User: The target is a WGR domain-containing protein from Prochlorococcus.

Target sequence: MEKFTLINKARSRIKVFEPFEDSSKNSYMVNAILISYGCVFKRSSKPVMKGSRVESIEEARNEYKKLLEQGWEKTYRFNSFFKKNGG

Starting nanobody, numbered sequentially along the chain: EVQLLESGGGLVQPGGSLRLSCAASGFTIGSYYMSWVRQAPGKGPEWVSGISGNSGRTEYADSVKGRFTISRDNSKNTLYLQMNSLRAEDTAVYYCARISMFDILNGPEYRGQGTLVTVSS

Structure prediction before any mutation:
């Protein structure tokens, strides 16, 4: 599953959403979300990741909506760094 | 608006075959990871099969490998599941799903209404 990255208005911070579920299981149903957060420097394609949290789907949805209300937006800028598109 | 409509379910004898279809609208299926998920009466959802949007790479649950084949026709924006050598334990409502982090974050529903497959003598 492709990672989902939000960047803030100031374009200085990101949050990356991805499934926490172990891909070695027989089920691909997503039960929890790993949210990684980091800092971004001007025009760098390489963020500095600061940490992560595992959240329930409901908690992740609430944070996502709050971030959108605060002006965070979807970005594809770091896709190659996260190797999701490097396949 | 994104819509998924499953069809092709029905009553079939053990050992029989069915082909399920999923007509998609509001997006291009060739751009997304698409999957089939099933739910038997009284049980939770079980992932059955998936197909990658870009590469067309297919994946199957161990319980259906060698019997089921996922495919798509991008010109018709339609996903398929060919089910052969059907067994009683394959009885379920089958759902077509677009699986992406965007869908998981934005809504509780990212699949169609389903089509019922009943495998019974």
């Amino acid at each position: 599953m492709e990672k989902f990255t939000l960047i803030n208005k100031a374009r200085s911070r990101i949050k990356v959403f991805e499934p926490f579920e172990d891909s070695s299981k027989n089920s691909y149903m997503v039960n929890a979300i790993l949210i990684s957060y980091g800092c971004v420097f001007k025009r760098s394609s390489k963020p500095v990741m600061k940490g992560s949290r595992v959240e329930s789907i409901e908690e992740a949805r609430n944070e996502y909506k709050k971030l959108l209300e605060q002006g965070w937006e979807k970005t594809y800028r770091f896709n190659s760094f996260f190797k999701k598109n490097g396949g | 608006e994104v819509q998924l409509l499953e069809s092709g379910g029905g009553l079939v004898q053990p050992g029989g075959s069915l082909r399920l279809s999923c007509a998609a609208s509001g997006f291009t299926i060739g751009s997304y990871y698409m999957s089939w998920v099933r739910q038997a009466p009284g049980k939770g959802p079980e992932w059955v099969s998936g197909i990658s949007g870009n590469s067309g790479r297919t994946e199957y649950a161990d319980s259906v490998k060698g019997r089921f084949t996922i495919s798509r026709d991008n010109s018709k924006n339609t996903l398929y599941l060919q089910m052969n050598s059907l067994r009683a334990e394959d009885t379920a409502v089958y759902y077509c799903a677009r699986i992406s982090m965007f869908d998981i974050l934005n809504g509780p529903e990212y699949r169609g209404q389903g089509t019922l497959v009943t495998v019974s003598s």

All structures and binding effects discussed here are predictions, and none is measured. What does F102E in the binder's CDR3 do?

Expert: It is expected to help, and this design becomes the baseline. The starting nanobody has no reliable placement on the target, whereas E102 now lies against target F4 and forms a salt bridge with K74 in a target loop. That charge pairing, which phenylalanine cannot offer, may help anchor CDR3.

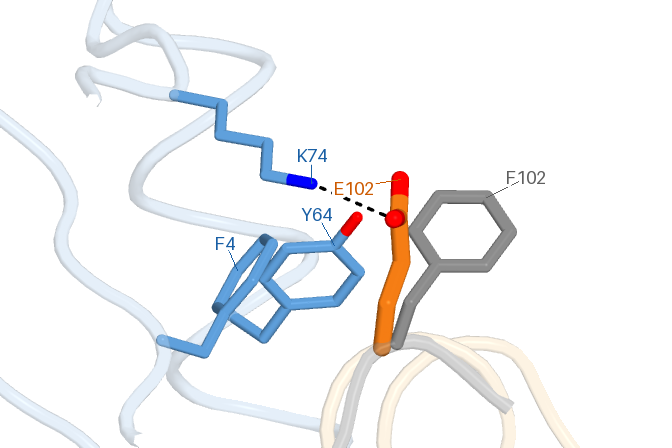
F102E is shown near target F4, Y64 and K74, with the old side chain gray, the new one orange and target residues blue. Only one of the repeated predictions is pictured each time, with dashes for its possible hydrogen bonds; the description keeps to bonds found in a majority of the models.

User: What about Y33F/M101L, in CDR1 and CDR3?

Expert: The pair ranks worse and is dropped. In the baseline, binder Y33 touches target Y28, while M101 nestles among target M1 and the strand residues F4, F17, E18, P19 and I33. The edited binder cannot be placed with confidence, and this design alone does not tell which edit is responsible.

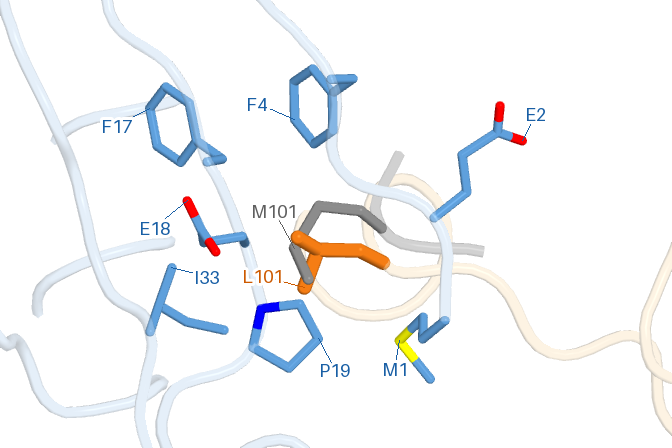
M101L is shown among target M1, F4, F17, E18, P19 and I33.

User: How does M101D/I104L, both in CDR3, fare?

Expert: It is a far poorer predicted binder, so the baseline stays. Binder I104 contacts target M1 and V30 and makes a backbone hydrogen bond to R61, but after the edits no dependable pose remains. Putting a charge in the largely nonpolar site of M101 is plausibly costly, though the two edits are not separated here.

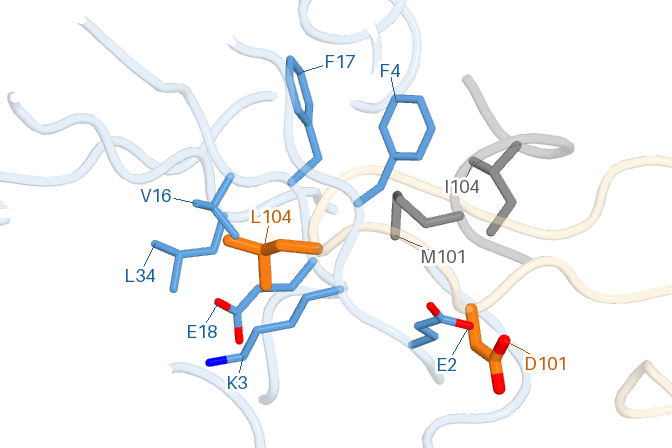
M101D/I104L is laid onto the baseline's pose, near target E2, F4, F17 and E18.

User: And M101L alone?

Expert: It ranks worse and is not kept. The pose becomes uncertain even with binder Y33 intact, so this edit suffices to do harm. Leucine is also hydrophobic, which suggests that the site by target F4 and F17 needs methionine's reach and flexibility.

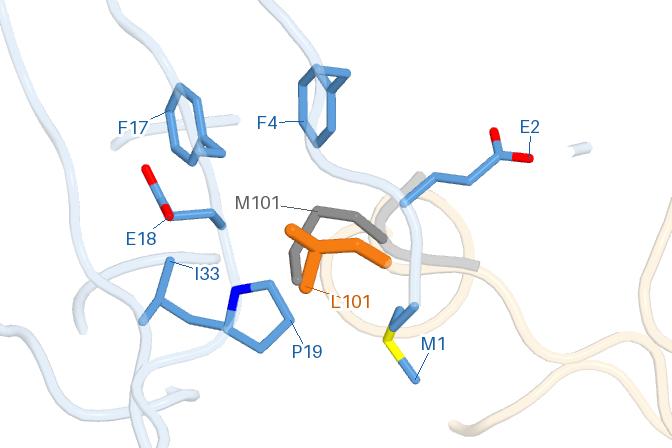
M101L appears beside target M1, F4, F17, E18, P19 and I33.

User: What happens with L105I in CDR3?

Expert: It is expected to hurt badly, so L105 stays. That leucine sits between the target's strand residues F4 and F17 and its helix residues A60 and Y64. With isoleucine, no clear binding arrangement emerges, perhaps because branching next to the backbone fits this site poorly.

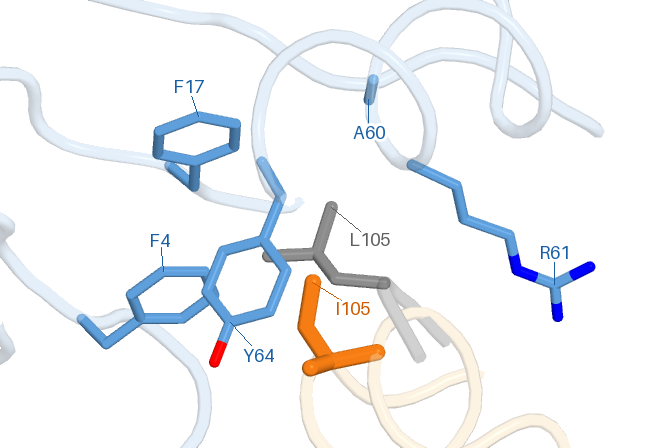
L105I is shown with target F4, F17, A60, R61 and Y64.

User: What about G107E/P108K, further along CDR3?

Expert: This design ranks far better, and both edits enter the baseline. Binder G107 makes a backbone hydrogen bond to target R61; E107 instead rests against R61 and forms a salt bridge with K65, an acid suiting this basic stretch of helix. Binder P108 only grazes target R61, and K108 has no consistent contact.

Elsewhere, binder V37 meets target Y28, binder W47 meets target N26, and binder N54 hydrogen-bonds to target E2, while binder Y33 and E59 lose touch with Y28. The salt bridge is a plausible contributor, but removing proline may also reshape the loop, so neither edit can take sole credit.

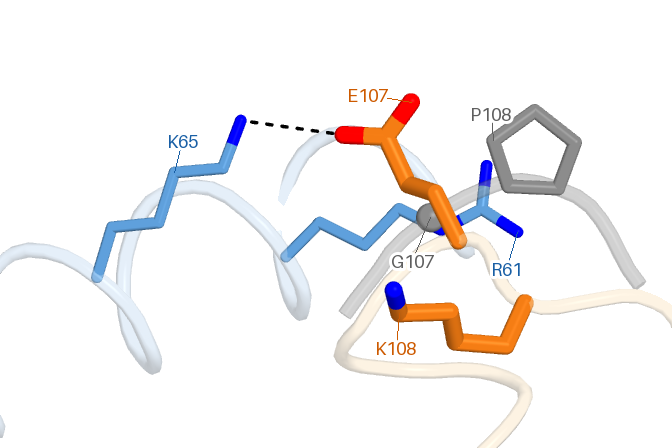
G107E/P108K is shown with target R61 and K65.

User: How does L105I/N106F compare with that?

Expert: It ranks far worse and is discarded. Binder N106 lies against target Y64 and hydrogen-bonds to it, beside the hydrophobic site of L105. The edited design has no trustworthy pose. A phenylalanine side chain cannot make that bond, but L105I already hurts alone, so the share of N106F is unknown.

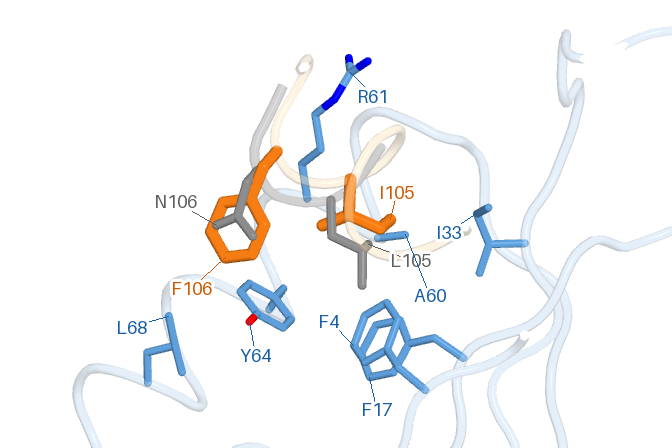
L105I/N106F is shown near target F4, F17, A60, Y64 and L68.

User: What does I99T in CDR3 do?

Expert: It gives a better predicted binder and is carried forward. Binder I99 touches target M1 and Y28, while the smaller T99 keeps only M1. Meanwhile binder Y33 regains target Y28, binder E59 hydrogen-bonds to the backbone of target S27, and binder I104 reaches target I57. Less bulk here may let the target loop settle against the neighboring binder residues.

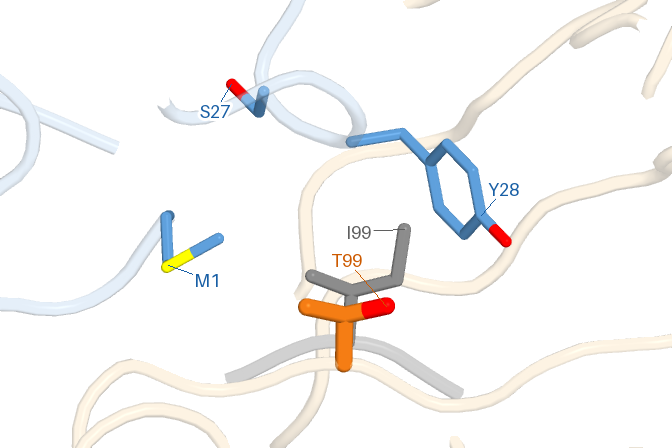
I99T is shown beside target M1, S27 and Y28.

User: And I104L by itself?

Expert: It ranks about the same, and the baseline keeps I104. Leucine retains the contacts with target V30 and I57 and the backbone hydrogen bond to R61, losing only M1. Either hydrophobic shape seems acceptable here, which also points to M101D as the likelier problem in M101D/I104L.

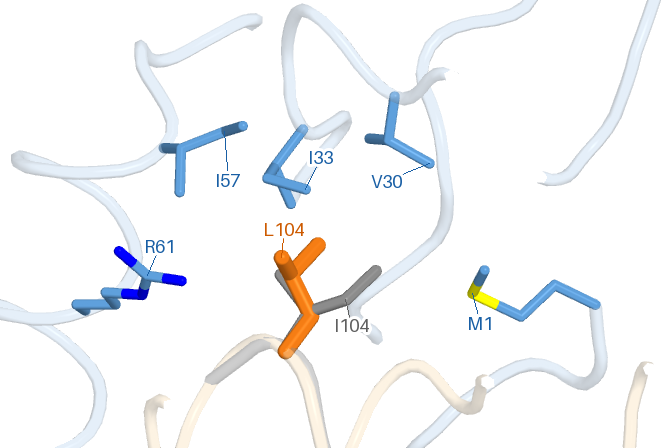
I104L appears among target M1, V30, I33, I57 and R61.

User: What is the effect of E102V?

Expert: It is expected to hurt, so E102 remains. Valine still touches target F4 but gives up both the packing and the salt bridge with K74. Nonpolar contact alone apparently does not replace the charge pair.

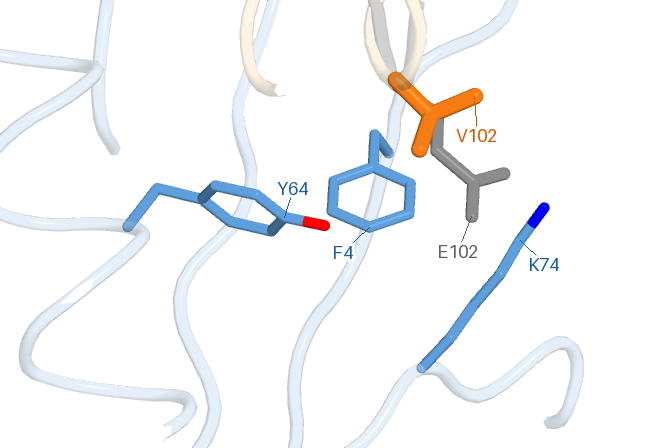
E102V is shown with target F4, Y64 and K74.

User: How about L105I/E107W?

Expert: This is a far poorer predicted binder and is set aside. Binder I105 keeps leucine's partners and adds target R61. Binder W107 lies against target R61 and K65 without the salt bridge, and binder I104 loses target I57. The missing charge may matter, but L105I is damaging alone, so the cost of E107W is unresolved.

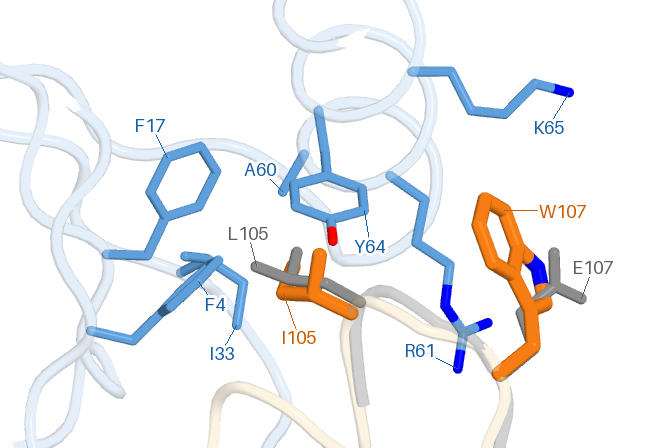
L105I/E107W is shown near target F4, F17, A60, R61, Y64 and K65.

User: What does L105F do?

Expert: It ranks far worse, leaving the baseline unchanged. The ring keeps leucine's partners and adds target I33 and R61. Binder G53 also gains a backbone hydrogen bond to target E2, and binder M101 reaches target K3, but binder I104 loses target V30 and I57. The larger side chain may push its neighbor out of place, so extra contacts need not mean a better fit.

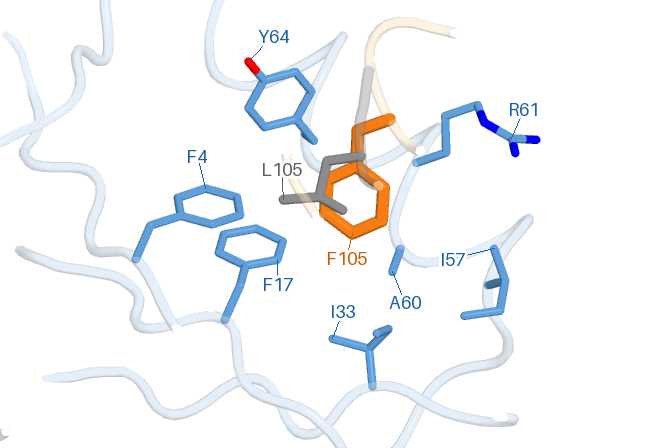
L105F appears among target F4, F17, I33, I57, A60, R61 and Y64.

User: And E102F, restoring the starting residue?

Expert: It ranks worse and is not adopted. Like valine, phenylalanine touches target F4 and loses K74. Both nonpolar replacements fall short, supporting the inference that the negative charge is what helps here.

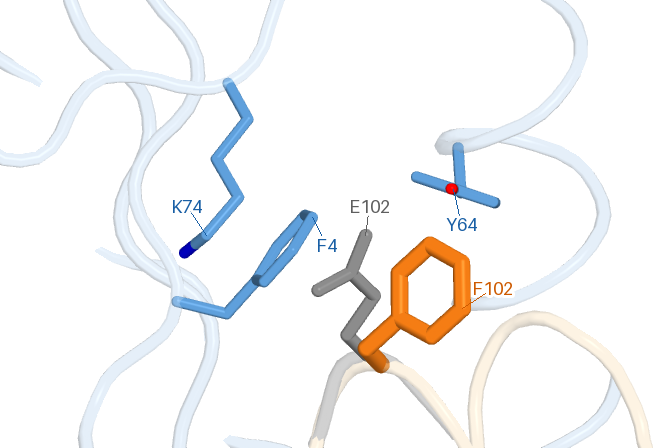
E102F is shown beside target F4, Y64 and K74.

User: What happens with M101S?

Expert: It is expected to hurt greatly, and M101 stays. The binder no longer has a reliable placement. Small, polar serine probably leaves empty the space that methionine fills against the target's strands.

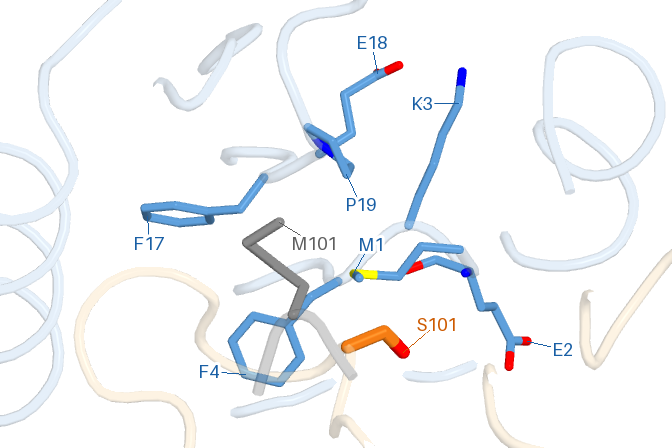
M101S is overlaid on the baseline's pose, near target M1, F4, F17, E18 and P19.

User: How does T99H fare?

Expert: It is expected to make little difference, so T99 is retained. Histidine touches target Y28 in place of M1, and binder I104 loses target I57. The position appears to tolerate this exchange.

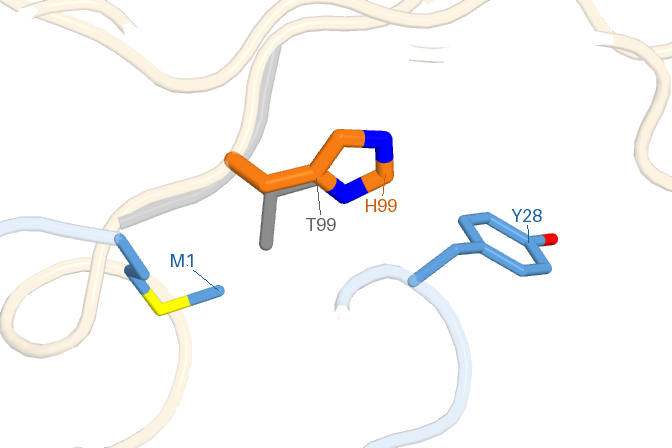
T99H is shown with target M1 and Y28.

User: And T99Y?

Expert: It makes a poorer predicted binder and is dropped. Tyrosine only brushes target M1, binder E59 loses its hydrogen bond to the target S27 backbone, and binder I104 loses target I57. Both are contacts that come with I99T, so the large ring may undo the fit that threonine allows.

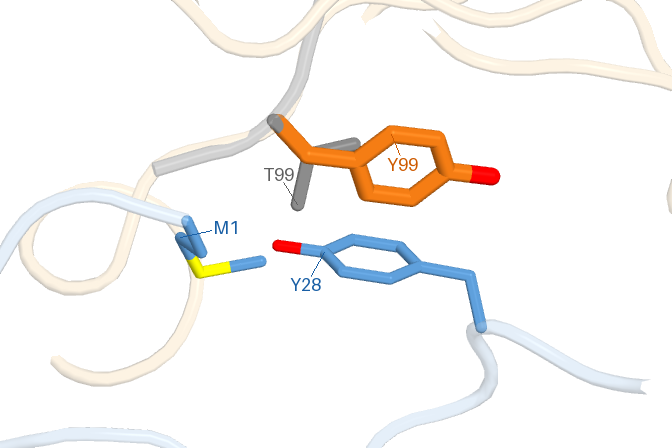
T99Y appears next to target M1 and Y28.

User: What about S31K in CDR1?

Expert: It ranks about level with the baseline, which keeps S31. Serine and lysine both make only glancing contact with target E2, so the added charge finds no salt bridge. Binder I104 loses target I57 here too, suggesting that this contact alone is not decisive.

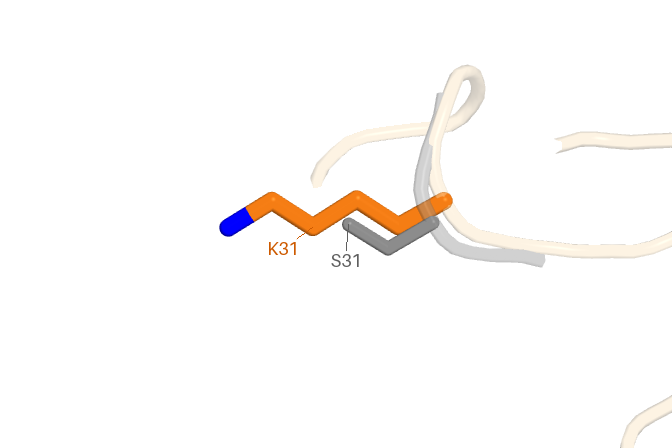
S31K is shown with no target residue close enough to be drawn.

User: What does M101R do?

Expert: It ranks far worse and is rejected. Methionine's contacts with the target's strands give way to an uncertain pose. Arginine is also long and flexible, but its bulky, charged tip probably suits target F4, F17 and I33 poorly.

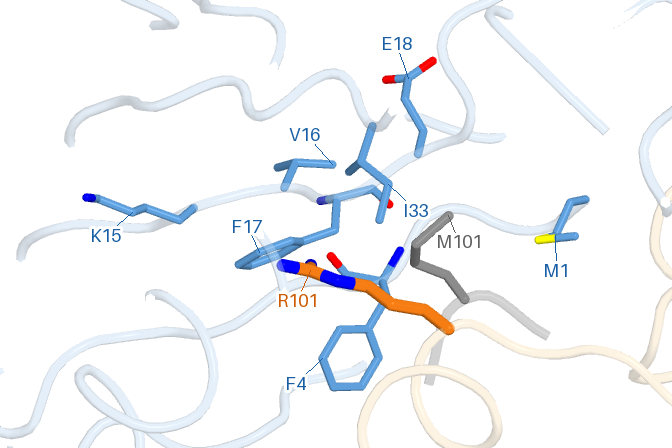
M101R is laid onto the baseline's pose, near target M1, F4, F17, E18 and I33.

User: Which design is best overall?

Expert: The one carrying I99T/F102E/G107E/P108K. It is a far better predicted binder than the start, and its interface is modelled with confidence.

Its sequence is: EVQLLESGGGLVQPGGSLRLSCAASGFTIGSYYMSWVRQAPGKGPEWVSGISGNSGRTEYADSVKGRFTISRDNSKNTLYLQMNSLRAEDTAVYYCARTSMEDILNEKEYRGQGTLVTVSS

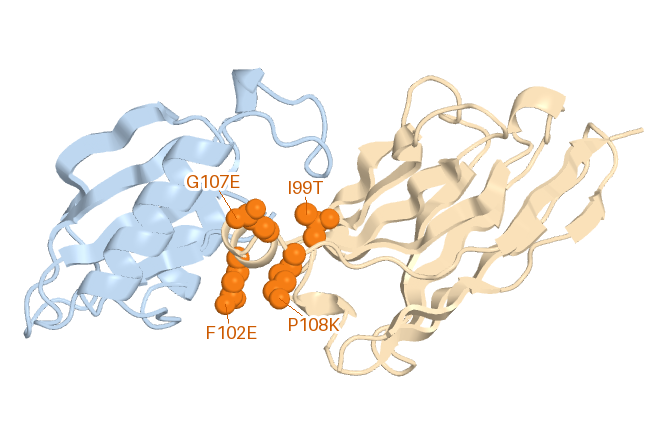
The whole complex is shown with the target pale blue, the binder pale orange and the side chains that differ from the start as orange spheres.

User: What does this target want from a binder?

Expert: The predictions favor a CDR3 with a closely fitted hydrophobic center and acidic residues beside it. Binder M101 lies against the target's strands around F4, F17 and I33, and binder L105 spans from those strands to the helix at A60 and Y64. Binder position 104 accepts isoleucine or leucine against target V30 and I57. Glutamate is favored at 102, pairing with target K74. Binder E107 pairs with target K65, though its benefit is seen only together with P108K.

Around this center, binder N106 hydrogen-bonds to target Y64 and binder N54 to target E2, while binder Y33, V37, W47 and E59 hold the target loop from N26 to Y28; none of these is edited alone. At binder position 99, threonine or histidine is favored over isoleucine or tyrosine.

The predictions argue against nonpolar replacements for E102, against charged or small polar residues at 101, and against isoleucine or phenylalanine at 105. Even leucine at 101 is expected to hurt, so at 101 and 105 side-chain shape appears to matter as well as hydrophobicity.